Biochemist: The target is the putative monooxygenase YcnE from Acetobacteraceae: MTEQPITVIATIRVRPDHEKAAIAAIHDCVKASRLEKTNISYQCHRDVSDPAVFVFVERWASPEALSEHETTPHFRAMADVFRTALAEPLHVRITREI

The starting binder is a nanobody: AVQLQASGGGFVQPGGSLRLSCAASGFLYSGYTMGWFRQAPGKEREFVSYIRRIDGKTYYEDSVKGRFTISRDNSKNTVYLQMNSLRAEDTATYYCAATRLLRLTLDTVDYWGQGTQVTVSS

A model of the two together, with the target as the first chain:
């Protein structure tokens, strides 16, 4: 199968008392993720209306690239922080341009 | 709230078959990567199989490859595990699990179902 790039939109809501830890973990993960060979782009943005909400906008070369990313130390480190810092489970959409 | 309801466990002789079902409710959109873990008495919960949310690619623990088949009916948000050629070492409580991620591992599980008992004995 020819693999096609995917765009990942992931939304999180961070608990007020965990914001600093969450932001630090996000920055570390963004920096490391951009070094992955199959990462096209990786950004995290804060919602302009709701400061507790953050949105990841990621592009990966393929679903397999994203699967590999989920095994990395930087992803797992951020996931560990999120277990206590998120107010709800993350929301993830995995998409392709129409 | 999201709930996973596993069913289909039971008693079976070695070499027999069972089919497990896991119905998800509380999901209003987008699929989940779903699958199965199992836990024998006194042992750690271990991965069995999962089916990936975006393309249905399947993954199996080595000891069940060729004997177990995972499948999904997206219209019912239900995952099935067809277990053939069952062995005594397959005896365990089987737990359905789901994640929004592509990989289903113990540390990525978002939701667990209640277990269903599978007992393989002559």
């Amino acid at each position: 199968m020819t693999e096609q790039p995917i765009t990942v939109i992931a939304t999180i809501r961070v608990r007020p008392d965990h914001e600093k830890a969450a932001i630090a973990a996000i920055h570390d993960c963004v920096k490391a993720s951009r070094l992955e060979k199959t990462n096209i782009s990786y950004q995290c943005h804060r919602d302009v209306s709701d400061p507790a909400v953050f949105v990841f906008v990621e592009r990966w070369a393929s679903p397999e690239a994203l699967s590999e990313h989920e095994t990395t130390p930087h992803f797992r480190a951020m996931a560990d922080v999120f277990r206590t810092a998120l107010a709800e489970p993350l929301h993830v959409r995995i998409t392709r341009e129409i | 709230a999201v709930q996973l309801q596993a069913s289909g466990g039971g008693f079976v002789q070695p070499g027999g078959s069972l089919r497990l079902s896991c119905a998800a409710s509380g999901f209003l959109y987008s699929g989940y990567t779903m699958g199965w873990f199992r836990q024998a008495p006194g042992k750690e919960r271990e991965f069995v199989s999962y089916i990936r949310r975006i393309d249905g690619k399947t993954y199996y623990e080595d000891s069940v490859k060729g004997r177990f088949t995972i499948s999904r009916d997206n219209s019912k948000n239900t995952v099935y595990l067809q277990m053939n050629s069952l062995r005594a070492e397959d005896t365990a409580t089987y737990y359905c699990a789901a994640t929004r991620l592509l990989r289903l591992t113990l540390d990525t599980v978002d939701y667990w179902g209640q277990g269903t008992q599978v007992t393989v004995s002559s």

How does it sit on the target?

Structural biologist: Every structure and outcome here comes from computational prediction, with no assay behind it. Numbering runs sequentially along each chain, without an antibody scheme.

In the binder's CDR1 loop, Tyr29 rests against target Arg93. In CDR2, Arg52 and Lys57 form salt bridges with target Glu64, while Arg53 and Ile54 meet the target strand around Ile94. In CDR3, Arg100 lies along that strand, and Leu101, Leu102 and Arg103 cover a helical surface running from target Pro63 to Phe75. Each trial is compared with the parent sequence, meaning the best design so far.

Biochemist: The first trial changes binder Asp107 to Tyr. The aspartate only grazes target Arg83. What happens?

Structural biologist: Predicted binding is about the same, so the parent sequence stays. The tyrosine leans on target Arg76, while binder Arg103 loses its contact with target Ser67. The gain and loss may offset each other.

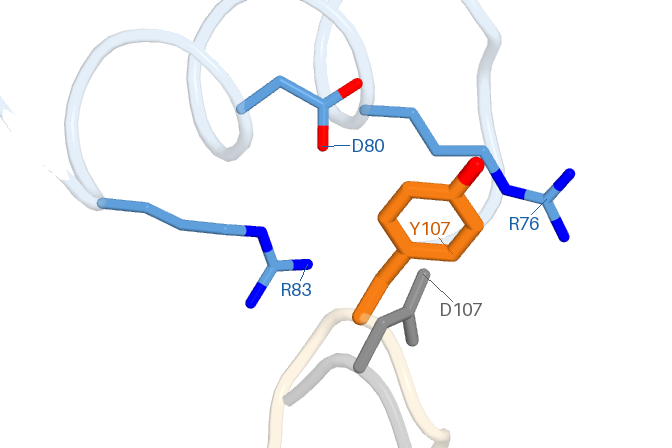
Binder Asp107 to Tyr, with the old side chain gray, the new one orange, and target Arg76, Asp80 and Arg83 blue. These views use one predicted model apiece and draw its polar contacts as dashes; the description keeps to bonds found in a majority of the models.

Biochemist: Binder Arg53 hydrogen-bonds to the backbone of target Val92 and lies against Ile94. What about Arg53 to Phe?

Structural biologist: That variant is predicted to bind more weakly. Its placement is too uncertain to read contacts from, but a phenyl ring cannot supply the arginine's hydrogen bond, which may be the cost.

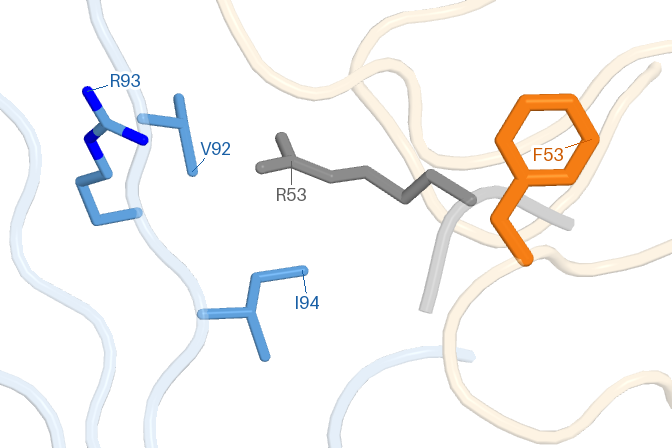
Binder Arg53 to Phe, beside target Val92, Arg93 and Ile94.

Biochemist: And Gly31 to Glu in CDR1, where the glycine has no consistent contact with the target?

Structural biologist: It is predicted to bind more tightly, and Glu31 joins the parent sequence. The glutamate forms a salt bridge with target Arg93, and binder Arg100 gains a hydrogen bond to target His91. Giving the strand's positive charge a partner probably explains the benefit.

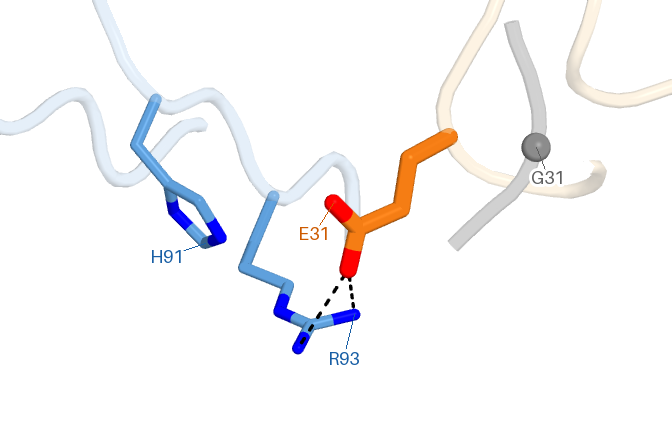
Binder Gly31 to Glu, near target His91 and Arg93.

Biochemist: Next come Arg52 to Tyr and Asp110 to Leu together. The arginine pairs with target Glu64, and the aspartate brushes target Pro89.

Structural biologist: The prediction is for much weaker binding, and no reliable arrangement of the complex emerges. Losing the salt bridge is a plausible cause, though the trial cannot separate the replacements.

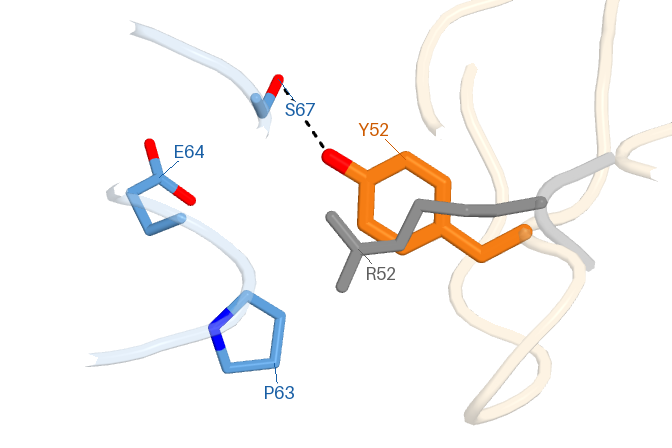
Binder Arg52 to Tyr, with target Pro63, Glu64 and Ser67.

Biochemist: What of Leu102 to Tyr with Tyr111 to Ser? The leucine nestles among target Pro63, Leu66, Ser67 and Ile94, with a backbone hydrogen bond to Glu70. Tyr111 just reaches target Pro89.

Structural biologist: This design is predicted to bind far more weakly and cannot be placed with confidence. Tyrosine may be too bulky and polar for the leucine's niche, but the replacement at 111 could also contribute.

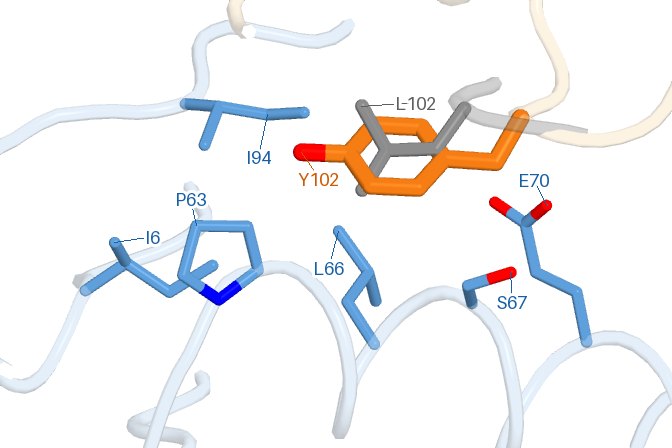
Binder Leu102 to Tyr, among target Pro63, Leu66, Ser67, Glu70 and Ile94.

Biochemist: Another trial combines Tyr29 to Ile and Arg100 to Ser. In this parent sequence Tyr29 no longer holds a steady contact, while Arg100 lies on target His91 and Val92 and hydrogen-bonds to the histidine.

Structural biologist: The pair is predicted to bind more tightly, so both are carried forward. Ile29 has no regular partner, Ser100 keeps only target Val92, and binder Leu102 loses touch with target Pro63. The contacts don't explain the gain. Removing a positive charge near target Arg93 might help, but neither replacement can be credited alone.

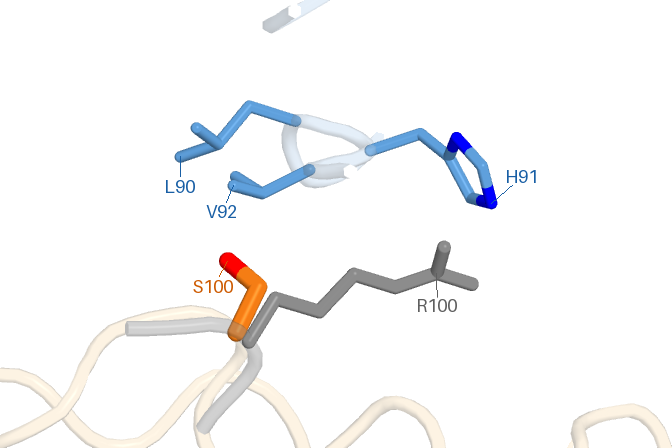
Binder Arg100 to Ser, alongside target Leu90, His91 and Val92.

Biochemist: How does Arg53 to Val fare, given the arginine's contacts with the target's Val92 backbone and Ile94?

Structural biologist: Weaker binding is predicted. Valine makes no hydrogen bond there and scarcely reaches Ile94, although binder Glu31 now presses against target Arg93. The short, nonpolar side chain seems unable to do the arginine's work.

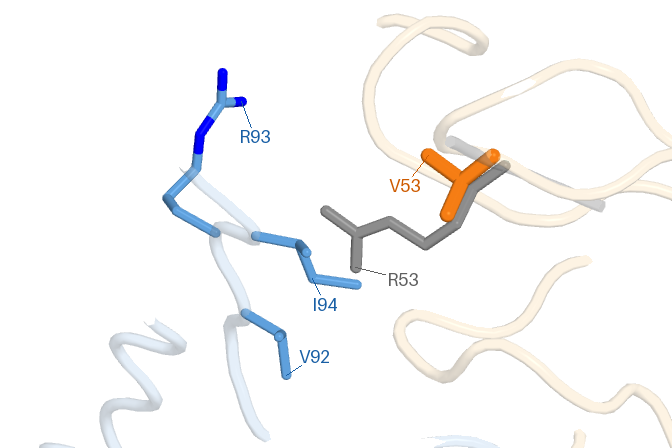
Binder Arg53 to Val, facing target Val92, Arg93 and Ile94.

Biochemist: Binder Ser100 now rests on target Val92. What does Ser100 to Leu do?

Structural biologist: The nanobody is predicted to bind more weakly. The leucine contacts target Leu90 instead, and binder Asp110 and Tyr111 come away from target Pro89. Binder Asp55 also moves clear of the like charge on target Glu64, apparently without compensating. The extra bulk may displace neighbouring parts of CDR3.

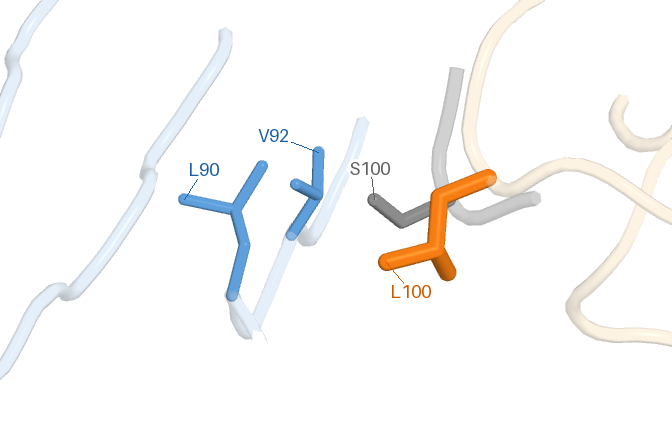
Binder Ser100 to Leu, with target Leu90 and Val92.

Biochemist: And Arg53 to Met, again replacing the residue that bonds to target Val92 and touches Ile94?

Structural biologist: Predicted binding is weaker than for the parent sequence. Methionine keeps the Ile94 contact, and binder Glu31 and Leu102 gain packing against target Arg93 and Pro63, respectively. The hydrogen bond is missing, however, which suggests that packing alone is insufficient at 53.

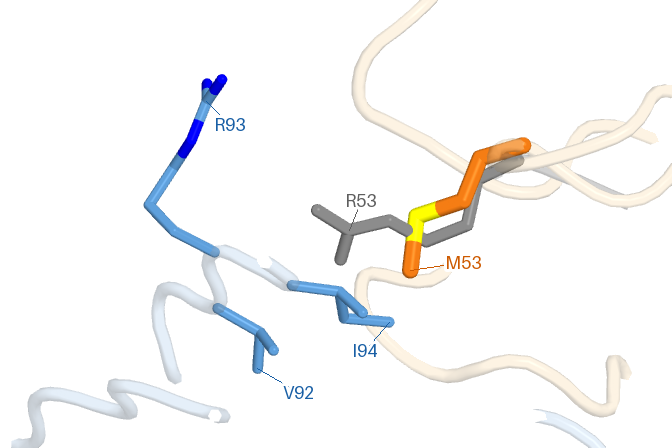
Binder Arg53 to Met, next to target Val92, Arg93 and Ile94.

Biochemist: What about Thr108 to Asp in CDR3? The threonine has no stable partner on the target.

Structural biologist: This one is predicted to bind more tightly and becomes the parent sequence. Asp108 forms a salt bridge with Arg76 on a target helix, and binder Leu102 regains target Pro63. As at position 31, the likely benefit is an acid placed where an unused position faces an arginine.

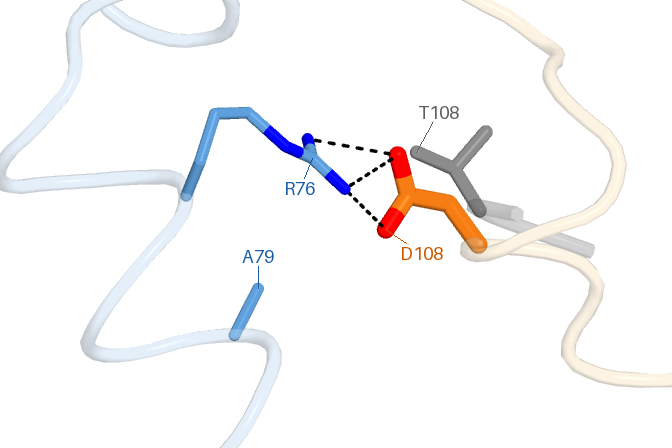
Binder Thr108 to Asp, near target Arg76 and Ala79.

Biochemist: Now take Arg53 to Ser with Arg103 to Trp. Arg53 still holds target Val92 and Ile94. Arg103 lies across target Ser67 and Thr71, with a backbone hydrogen bond to Glu70.

Structural biologist: Together they give much weaker predicted binding. Ser53 makes no lasting contact. Trp103 keeps the backbone bond and sits against target Glu70 and Thr71, but neither it nor binder Leu102 touches Ser67 any longer. Both sites lose something, so either could be responsible.

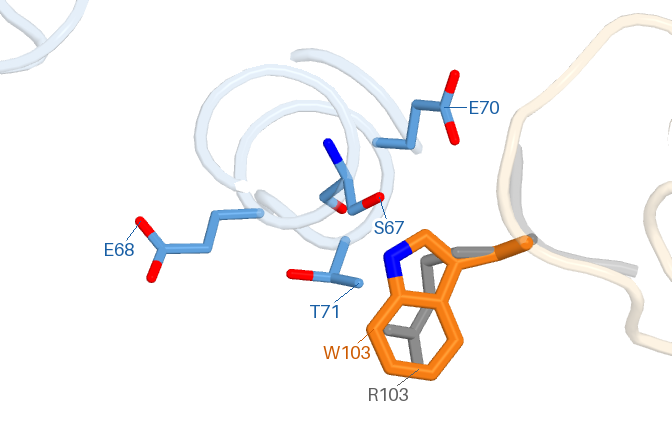
Binder Arg103 to Trp, with target Ser67, Glu68, Glu70 and Thr71.

Biochemist: What if Arg53 to Gln comes with Ser100 to Leu? Both old residues contact target Val92, and the arginine also meets Ile94.

Structural biologist: That combination is predicted to bind far more weakly. Gln53 only skims Ile94 and, though polar, lacks the hydrogen bond. Leu100 again shifts to target Leu90, with binder Asp110 and Tyr111 leaving target Pro89 and binder Asp55 leaving target Glu64. Both replacements may loosen the hold on the strand, in unknown shares.

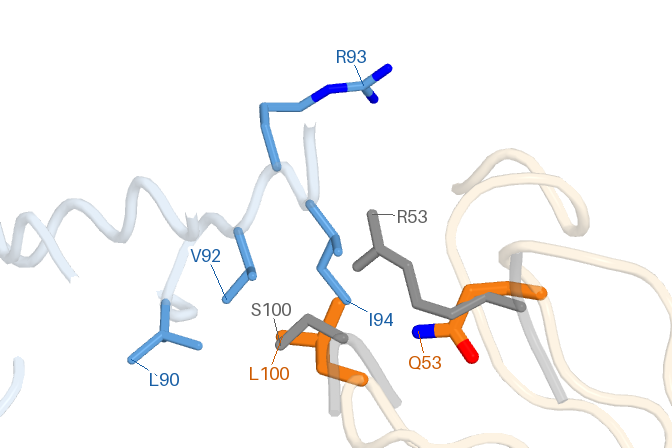
Binder Ser100 to Leu and Arg53 to Gln, along target Leu90, Val92, Arg93 and Ile94.

Biochemist: Binder Ile54 touches target Pro63 and Ile94. How about Ile54 to Met?

Structural biologist: The prediction is essentially unchanged, and isoleucine is retained. Methionine reaches the same residues, while binder Arg53 adds packing against target Val92. This nonpolar patch appears to accept either side chain.

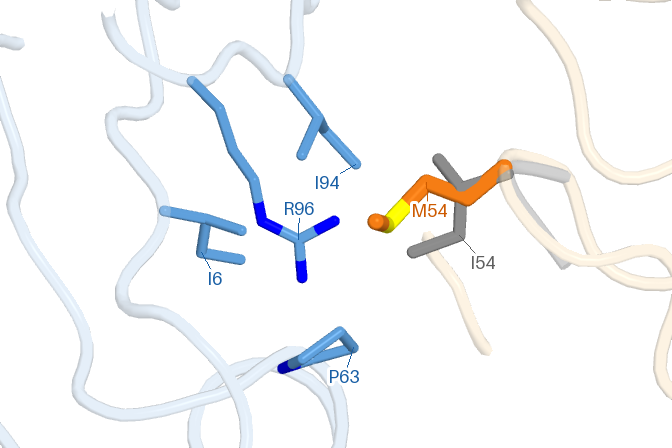
Binder Ile54 to Met, among target Ile6, Pro63, Ile94 and Arg96.

Biochemist: And Asp107 to Thr? In the current parent sequence, the aspartate has a backbone hydrogen bond to target Arg83.

Structural biologist: It is predicted to bind about as tightly, so Asp107 stays. Threonine preserves that bond and adds a hydrogen bond to target Arg76, and binder Arg103 gains a salt bridge with target Glu68. The contacts leave it unclear why these additions bring no benefit, though a backbone bond can plausibly tolerate different side chains.

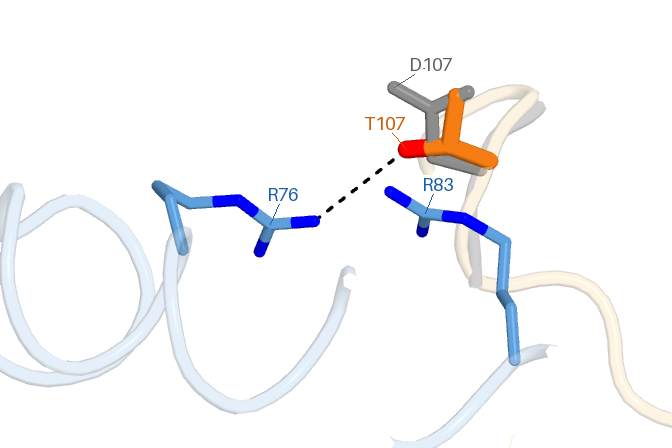
Binder Asp107 to Thr, beside target Arg76 and Arg83.

Biochemist: What does Arg103 to Tyr do, with the arginine lying on target Ser67 and Thr71 and its backbone bonded to Glu70?

Structural biologist: Predicted binding weakens greatly. Tyrosine retains the backbone bond and Thr71 but loses Ser67. It also removes a positive charge near target Glu68 and Glu70, which may matter more than the small change in contacts. The tryptophan variant is consistent with that reading.

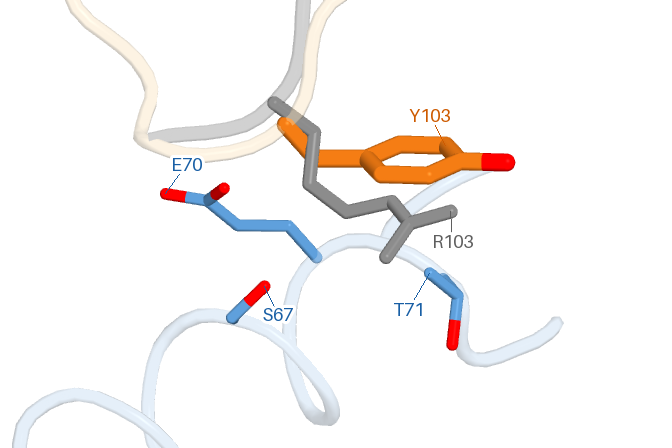
Binder Arg103 to Tyr, with target Ser67, Glu70 and Thr71.

Biochemist: Ser100 to Leu comes up alone again, now with Asp108 in the parent sequence. The serine still touches target Val92.

Structural biologist: Here it is predicted to bind far more weakly. Leucine trades Val92 for target Leu90, binder Asp110 and Tyr111 lose target Pro89, and binder Asp55 draws away from target Glu64. Crowding remains the likely reason. In this parent sequence, the leucine produces a large loss even without Gln53.

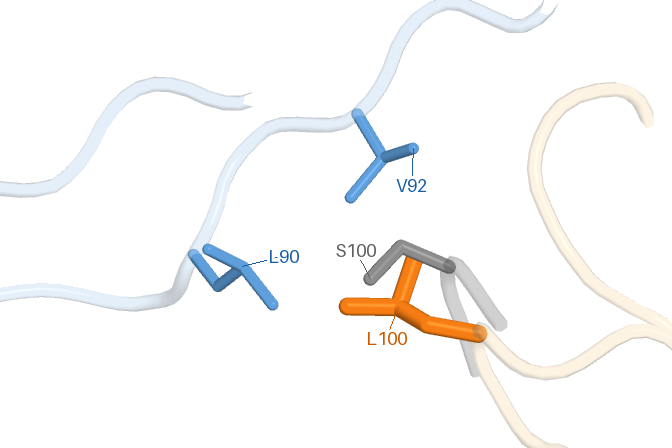
Binder Ser100 to Leu, near target Leu90 and Val92.

Biochemist: What about Leu102 to Asp? The leucine sits among target Pro63, Leu66, Ser67 and Ile94, and its backbone bonds to Glu70.

Structural biologist: Much weaker binding is predicted. Only the backbone hydrogen bond survives. Aspartate is probably a poor fit because it puts a negative charge in a largely hydrophobic niche, next to a glutamate.

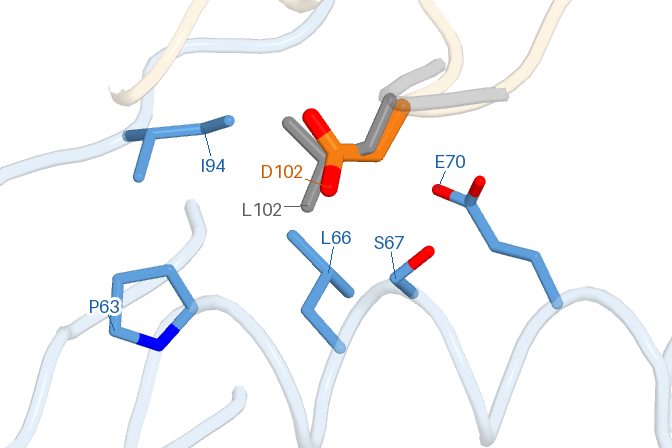
Binder Leu102 to Asp, among target Pro63, Leu66, Ser67, Glu70 and Ile94.

Biochemist: Its neighbour Leu101 lies against target Glu70 and Phe75. What follows from Leu101 to Gly?

Structural biologist: The variant is predicted to bind far more weakly. Glycine loses Phe75 and hardly meets Glu70, and a new salt bridge from binder Asp107 to target Arg76 does not make up for it. Lost hydrophobic packing and a floppier loop are both likely costs.

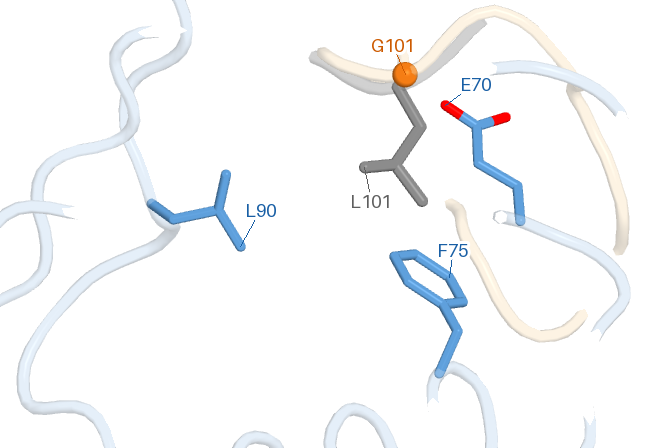
Binder Leu101 to Gly, with target Glu70, Phe75 and Leu90.

Biochemist: Which design ranks highest overall?

Structural biologist: The one carrying Tyr29 to Ile, Gly31 to Glu, Arg100 to Ser and Thr108 to Asp. It is predicted to bind far more tightly than the start, with a confidently modelled interface.

Its sequence is: AVQLQASGGGFVQPGGSLRLSCAASGFLISEYTMGWFRQAPGKEREFVSYIRRIDGKTYYEDSVKGRFTISRDNSKNTVYLQMNSLRAEDTATYYCAATSLLRLTLDDVDYWGQGTQVTVSS

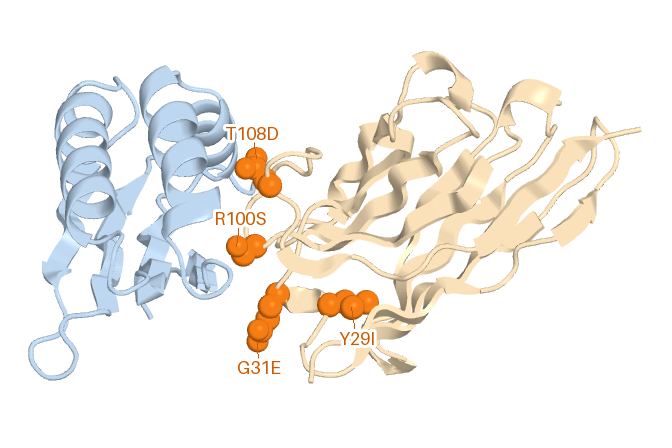
The whole final complex, with the target pale blue, the binder pale orange, and side chains that differ from the start as orange spheres.

Biochemist: So what does this target want from a binder?

Structural biologist: The predictions favor a hydrophobic centre surrounded by matched charges. Binder Leu101 covers target Phe75, and binder Leu102 fills the niche by target Leu66 and Ile94. Around them, acids at binder 31 and 108 pair with target Arg93 and Arg76, while binder Arg52 and Lys57 face target Glu64, though neither of those basic residues is tested alone.

Arginine is preferred at binder 53, where it reaches the backbone of target Val92, and at 103, beside an acidic stretch of helix. Small serine suits 100 better than leucine does. Positions 54 and 107 tolerate the replacements tried, and extra contacts there do not tighten predicted binding.

The predictions argue against stripping the side chain from 101, putting an acid at 102, crowding 100 with leucine, or exchanging the arginines at 53 and 103 for nonpolar or aromatic residues.